User: What chemical problem does a binder face on this Peptidase S24/S26A/S26B/S26C domain-containing protein from Bacillota?

The target is: MEIEMSNRRFVLSKDLFSVIMELINEQHQASFTVTGMSMWPFICHGRDKVIVEKIDPEKLKKGDIILLQTPLGNYLLHRITRIKGDCFETTGDGNCFGDGWFPRSCARARVVKIIRKEKEMDCDAFGWKIIFGIWSICFPIRRYLLVALRGISRMKNRF

The starting 64-residue minibinder is: PHYSDAELEAIMDAELAVLFFRVRNGESLLKVFREFKRKYRENRKLAYRVFFRNLSQQGFDASR

Modelled complex:
Amino acid sequence: MEIEMSNRRFVLSKDLFSVIMELINEQHQASFTVTGMSMWPFICHGRDKVIVEKIDPEKLKKGDIILLQTPLGNYLLHRITRIKGDCFETTGDGNCFGDGWFPRSCARARVVKIIRKEKEMDCDAFGWKIIFGIWSICFPIRRYLLVALRGISRMKNRF
Amino acid sequence: PHYSDAELEAIMDAELAVLFFRVRNGESLLKVFREFKRKYRENRKLAYRVFFRNLSQQGFDASR
Repeated sequence: MEIEMSNRRFVLSKDLFSVIMELINEQHQASFTVTGMSMWPFICHGRDKVIVEKIDPEKLKKGDIILLQTPLGNYLLHRITRIKGDCFETTGDGNCFGDGWFPRSCARARVVKIIRKEKEMDCDAFGWKIIFGIWSICFPIRRYLLVALRGISRMKNRF
Repeated sequence: PHYSDAELEAIMDAELAVLFFRVRNGESLLKVFREFKRKYRENRKLAYRVFFRNLSQQGFDASR
């Protein structure tokens, strides 16, 4: 399976976004299954669930995976790659291109856990912060890393 | 008669299966959510928890 990196777009539906925000307000958290390949390999299409929490826009950190609504009304679930003043930049982990810069107010929720086959990945765990940091630093060679990881994934699936 | 939390949760799960079938066939998720909330307003905390769990299982595509 090949991913067309330049044409990938991920938008939460308006209805799903509204439900997620209400659940966060009432239960502190919301959970949903993620689709699309823009956050592969850390969030896999149709298999992984995320748990999100309300975020304080003033406490955004590089490396956070956030649910944001762009000024054009689109919704993205991507990683913060840079923060500068009142703005932040995001990129999908499976993309070789950035999404652009957004005001802090566009950030609506933060992914705190990723669940795969009932195993939980705590995004705040020190080991995962290091792995996420390395992934971000290696952005210039990301397309080669993605090709390699997809090759490894295909070999495992043969068995 | 009165239901235990576990019995009520099972009833909610069964009802949500039907409601999410309606959503997959084109009905608004938000409309279904509001209907479910209204029906179970006296058990709102449990209703939110059960809805949260069932939503996570549905695999809605946020990018499409």

Reply: The site mixes greasy side chains with charged and polar groups across helices, strands and loops, so a binder must cover the first while leaving the others hydrated or paired. Every structure and outcome here is computed, with no experiment to confirm it. Each variant is compared with the template, the best design so far. Initially that is the starting design, which has no reliable predicted placement on the target, so its contacts are unknown.

User: Is Tyr48 to Phe, in the binder's third helix, a predicted upgrade or downgrade?

Reply: Neither; a sideways move. Removing the hydroxyl leaves the placement unresolved, and the template stays.

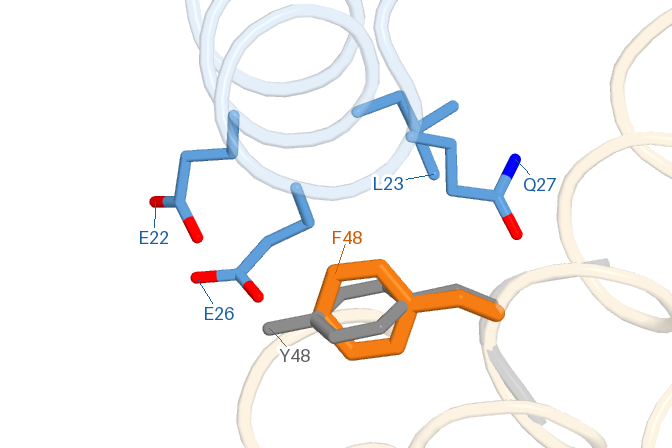
Tyr48 to Phe, with the old side chain grey, the new one orange, and target Glu22, Leu23, Glu26 and Gln27 blue. Each close-up shows one of several predicted models, with close polar atoms joined by dashes; the text counts only contacts that most of the models share.

User: Do the binder loop mutations Phe60 to Ala and Ala62 to Lys together favour or disfavour predicted binding?

Reply: They disfavour it. Losing an aromatic ring or adding a charge could be responsible, but neither is tested alone.

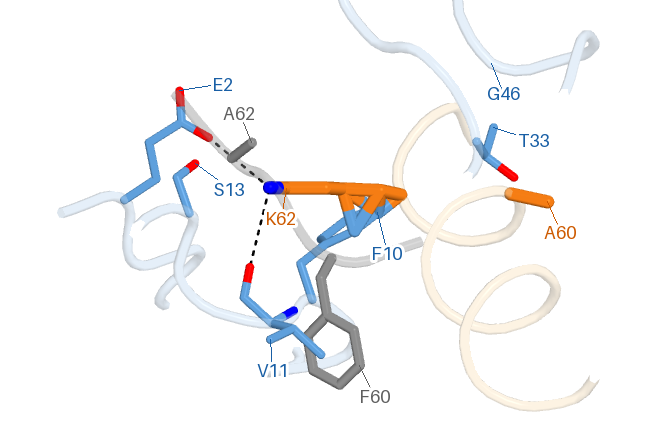
Phe60 to Ala and Ala62 to Lys near target Phe10, Val11 and Thr33, with the old binder overlaid on the new pose.

User: Predicted gain, loss or no change from Ser28 to Ala, in a binder loop?

Reply: No change. The hydroxyl seems to matter little in this template, which keeps its serine.

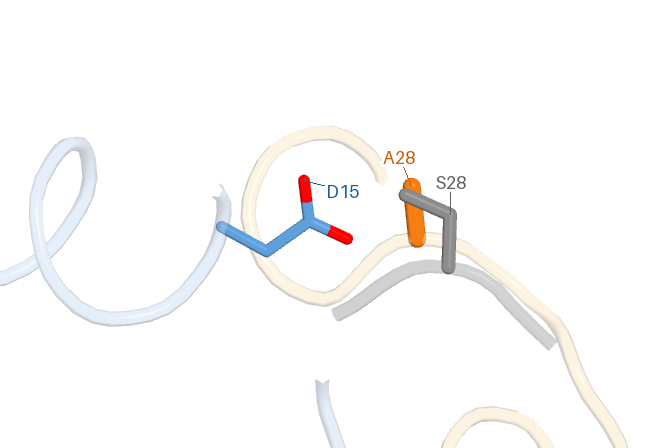
Ser28 to Ala, with target Asp15.

User: Is Phe51 to Lys, in the binder's third helix, an expected upgrade or downgrade?

Reply: A downgrade. A charge in place of the ring may disturb hydrophobic packing, within the binder or against the target, though no dependable pose shows which.

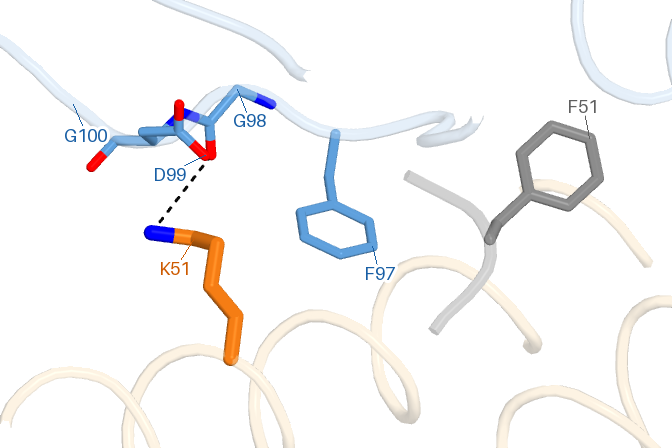
Phe51 to Lys near target Phe97 and Asp99, with the old binder overlaid on the new pose.

User: Does Gly59 to Glu, in a binder loop, favour or disfavour modelled binding?

Reply: Neither, it seems. A less flexible, acidic residue leaves the binder's position uncertain.

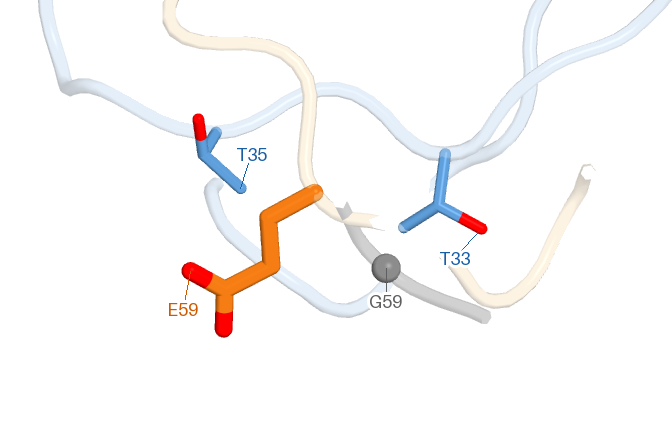
Gly59 to Glu, with target Thr33 and Thr35.

User: Computed gain, loss or no change from Phe33 to Arg with Ser56 to Thr, in the binder's second and third helices?

Reply: Loss. Arginine replaces a hydrophobic ring with a charge, and branched threonine is often awkward in helices; either might contribute.

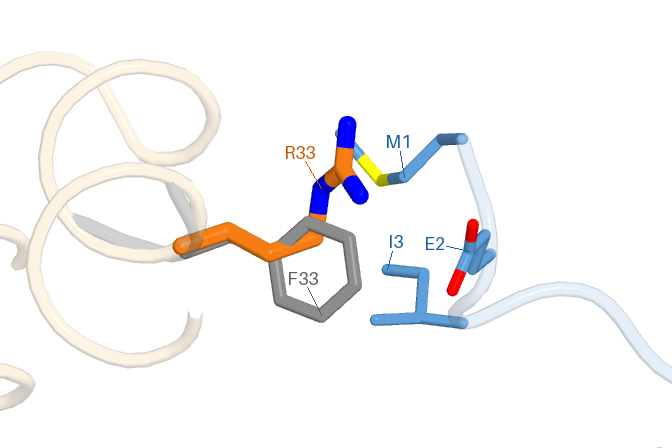
Phe33 to Arg near target Met1, Glu2 and Ile3, with the old binder overlaid on the new pose.

User: Back in the binder's loop, is Gly59 to Thr a predicted upgrade or downgrade?

Reply: Neither. As with glutamate, the pose stays unsettled, suggesting that this glycine's flexibility is not the main limitation.

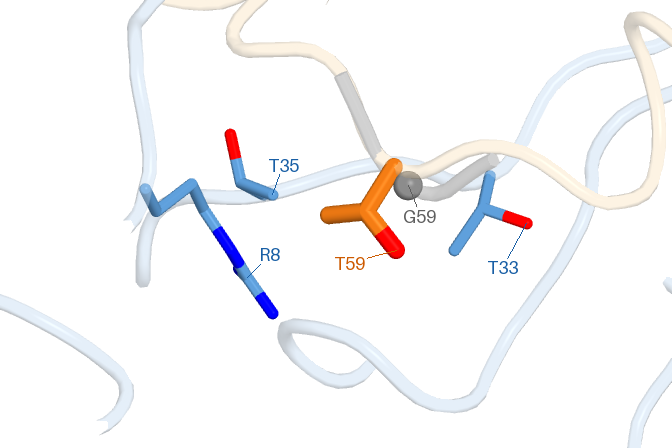
Gly59 to Thr, with target Arg8, Thr33 and Thr35.

User: Does binder Phe33 to Arg, now with Arg49 to Tyr in the third helix, favour or disfavour expected binding?

Reply: Disfavours it, again without a trustworthy pose. Both variants carrying Arg33 fall behind, which casts suspicion on that mutation without isolating it.

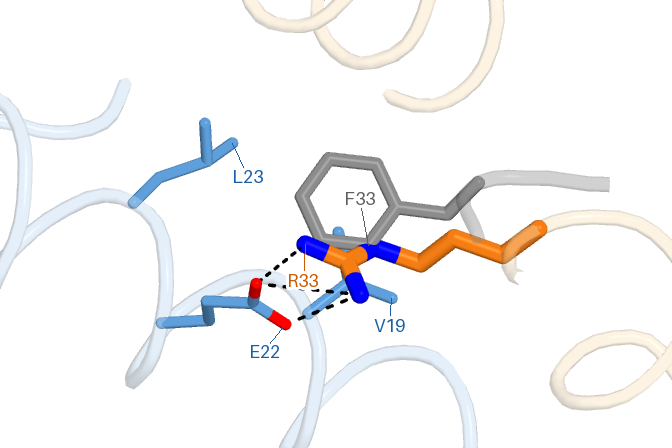
Phe33 to Arg, with target Val19, Glu22 and Leu23.

User: Predicted gain, loss or no change from Ala62 to Ile, in the binder's loop?

Reply: No change. This larger, branched hydrophobic side chain is not enough to settle the binder in one place.

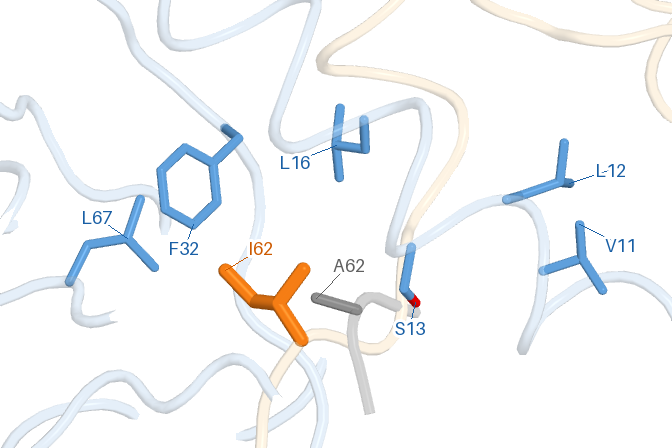
Ala62 to Ile, with target Val11, Leu16, Phe32 and Leu67.

User: Is Lys45 to His with Tyr48 to Arg, both in the binder's third helix, a modelled upgrade or downgrade?

Reply: A sideways move. The pair roughly shifts a positive charge one helical turn along, and no clear interface emerges.

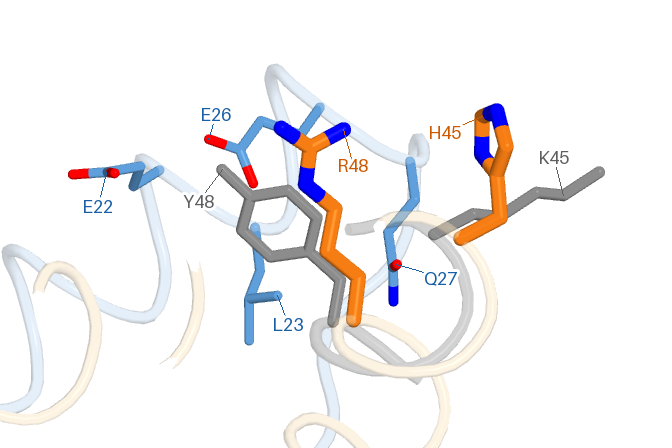
Lys45 to His and Tyr48 to Arg, with target Glu22, Leu23, Glu26 and Gln27.

User: Do Phe51 to Gln in that helix and Ser63 to Tyr in the binder's tail favour or disfavour predicted binding?

Reply: They disfavour it. Like the lysine result, this fits a need for a hydrophobic residue at position 51, although Tyr63 may share the blame. The starting design remains the template.

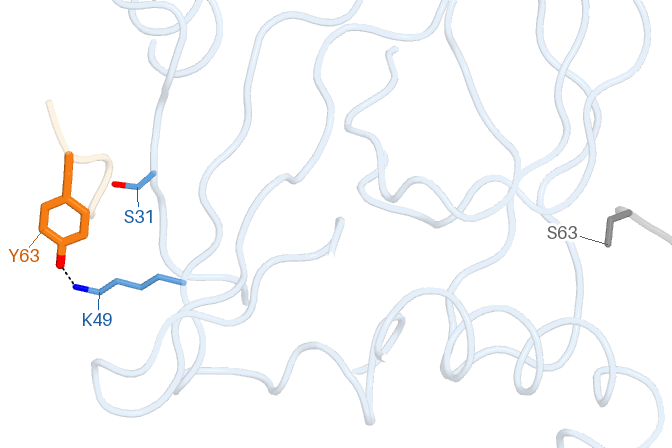
Ser63 to Tyr near target Ser31 and Lys49, with the old binder overlaid on the new pose.

User: Expected gain, loss or no change from Ala62 to Trp with Arg64 to Gln, both in the binder's tail?

Reply: Gain, and this variant becomes the template, now with a credible pose. Trp62 nestles against target Leu16, Phe17, Ile20, Phe32, Leu67, Tyr75 and Leu77, and makes backbone-to-backbone hydrogen bonds with target Thr33 and Thr35. Gln64 lies against target Leu76, Leu77 and His78, hydrogen bonding to the Leu77 backbone, while its own backbone bonds to target Thr35 and Ser38.

The broad indole plausibly fills a hydrophobic patch while the hydrogen bonds align the tail, but the credit belongs to the pair.

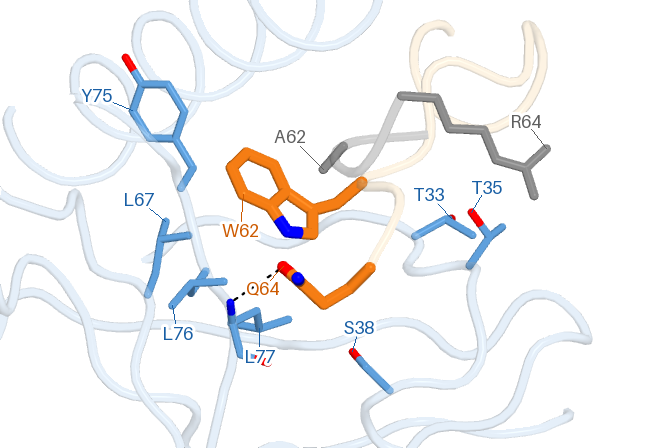
Ala62 to Trp and Arg64 to Gln, with target Thr33, Thr35, Ser38, Leu67, Tyr75 and Leu77.

User: Arg24, in the binder's first helix, has no consistent contact with the target. Is Arg24 to Gly a predicted upgrade or downgrade?

Reply: A downgrade, and the placement becomes uncertain again. Direct contacts don't explain it; glycine may destabilise the helix.

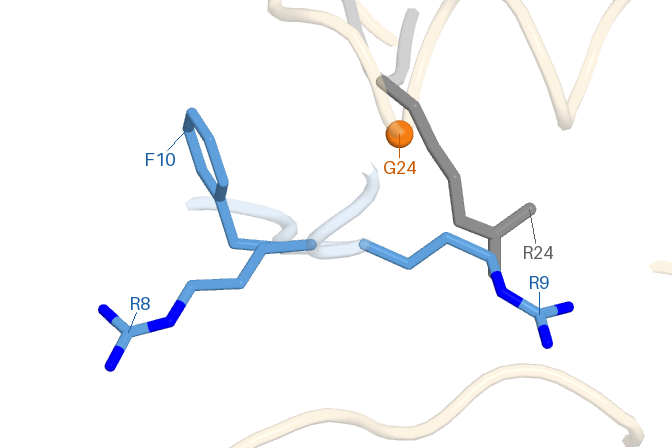
Arg24 to Gly, with target Arg8, Arg9 and Phe10.

User: Binder Gln64 hydrogen bonds with target Thr35, Ser38 and Leu77. Does Gln64 to Leu favour or disfavour computed binding?

Reply: Disfavours it. Leucine finds no lasting contact, binder Trp62 loses its backbone bonds to target Thr33 and Thr35, and binder Asp61 leaves target Thr33. The glutamine amide probably helps hold the whole tail in register, and it stays in the template.

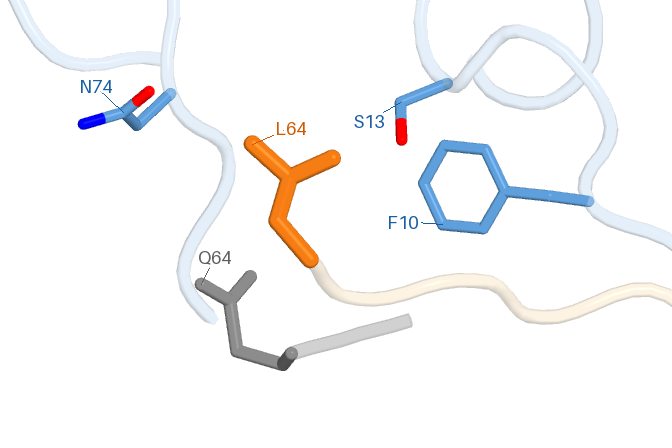
Gln64 to Leu near target Phe10, Ser13 and Asn74, with the old binder overlaid on the new pose.

User: Leu55, in the binder's third helix, just grazes target Leu16. Predicted gain, loss or no change from Leu55 to Val?

Reply: Loss. Even that light contact goes. Valine's shorter reach or poorer fit to a helix could be the reason.

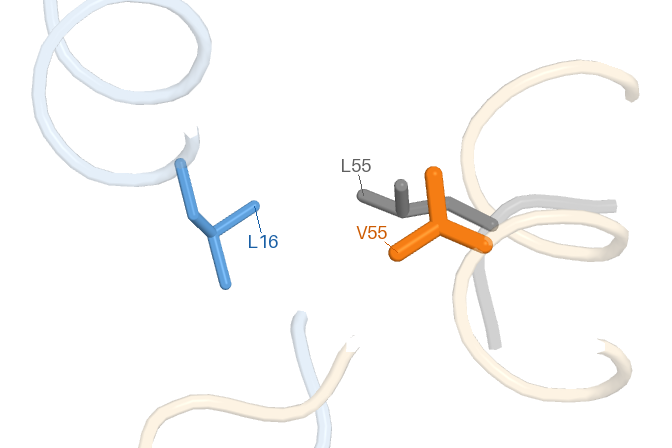
Leu55 to Val, with target Leu16.

User: Phe52, in the same binder helix, only brushes target Ser31. Is Phe52 to Gly an expected upgrade or downgrade?

Reply: A large upgrade, and the new template. Gly52 itself only skims target Leu23, but the binder shifts. Its Leu30 now rests on target Asp15, its Lys45 backbone hydrogen bonds to target Gln27, and its Tyr48 bonds to target Glu22. Gone are the bond from the binder's Leu29 backbone to target Asp15 and the salt bridges from binder Arg34 and Lys37 to target Glu22 and Glu26, respectively. Removing a bulky ring may let the helices settle into a better fit.

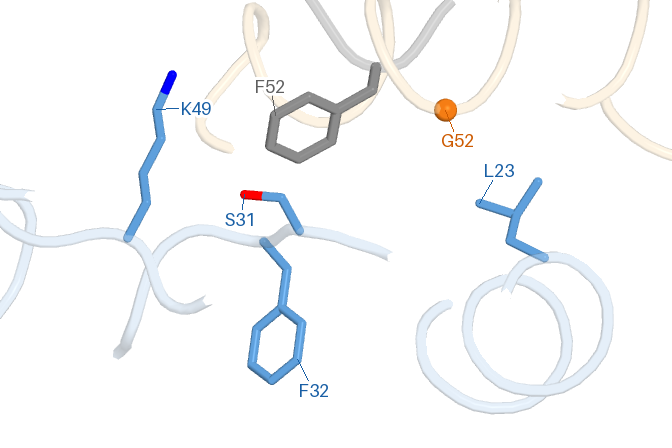
Phe52 to Gly, with target Leu23, Ser31, Phe32 and Lys49.

User: Which design is best overall?

Reply: The one carrying Phe52 to Gly, Ala62 to Trp and Arg64 to Gln, which has a confidently modelled interface and is predicted to bind far better than the start.

Its sequence is: PHYSDAELEAIMDAELAVLFFRVRNGESLLKVFREFKRKYRENRKLAYRVFGRNLSQQGFDWSQ

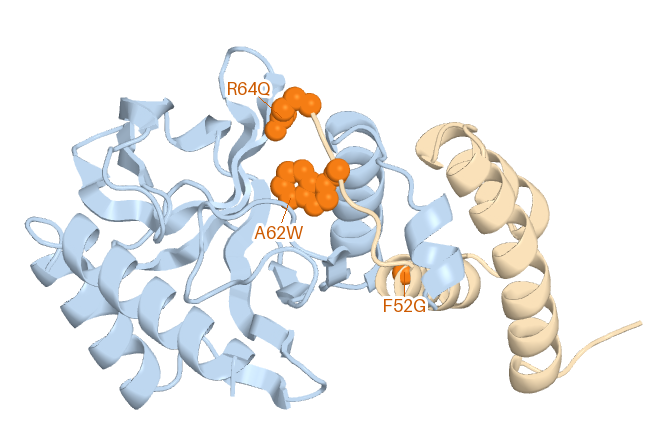
The final complex, with the target pale blue, the binder pale orange and side chains that differ from the start as orange spheres.

User: What does this target want from a binder?

Reply: The predictions favour a tail with a large aromatic at position 62 and a polar amide at 64. In the final, shifted pose, Trp62 lies against target Ser13, Leu16, Phe17 and Thr35, while Gln64 hydrogen bonds to target Ser13 and the Tyr75 backbone. Binder Asp61 and Ser63 pair their backbones with target Val11, and Asp61 forms a salt bridge with target Arg8.

Along the helices, they favour hydrophobic residues at 29, 33, 51 and 55, which together cover target Val11, Leu16, Val19 and Leu23. Binder Lys37 and Arg44 supply positive charges for target Glu22 and Glu26, and glycine is preferred over phenylalanine at 52. Binder Ser28 and Tyr48 hydrogen bond to target Asp15 and Glu22, so their earlier tolerance of mutation may not carry over.

The predictions argue against lysine at 51, glycine at 24, valine at 55, leucine at 64 and, less certainly, arginine at 33.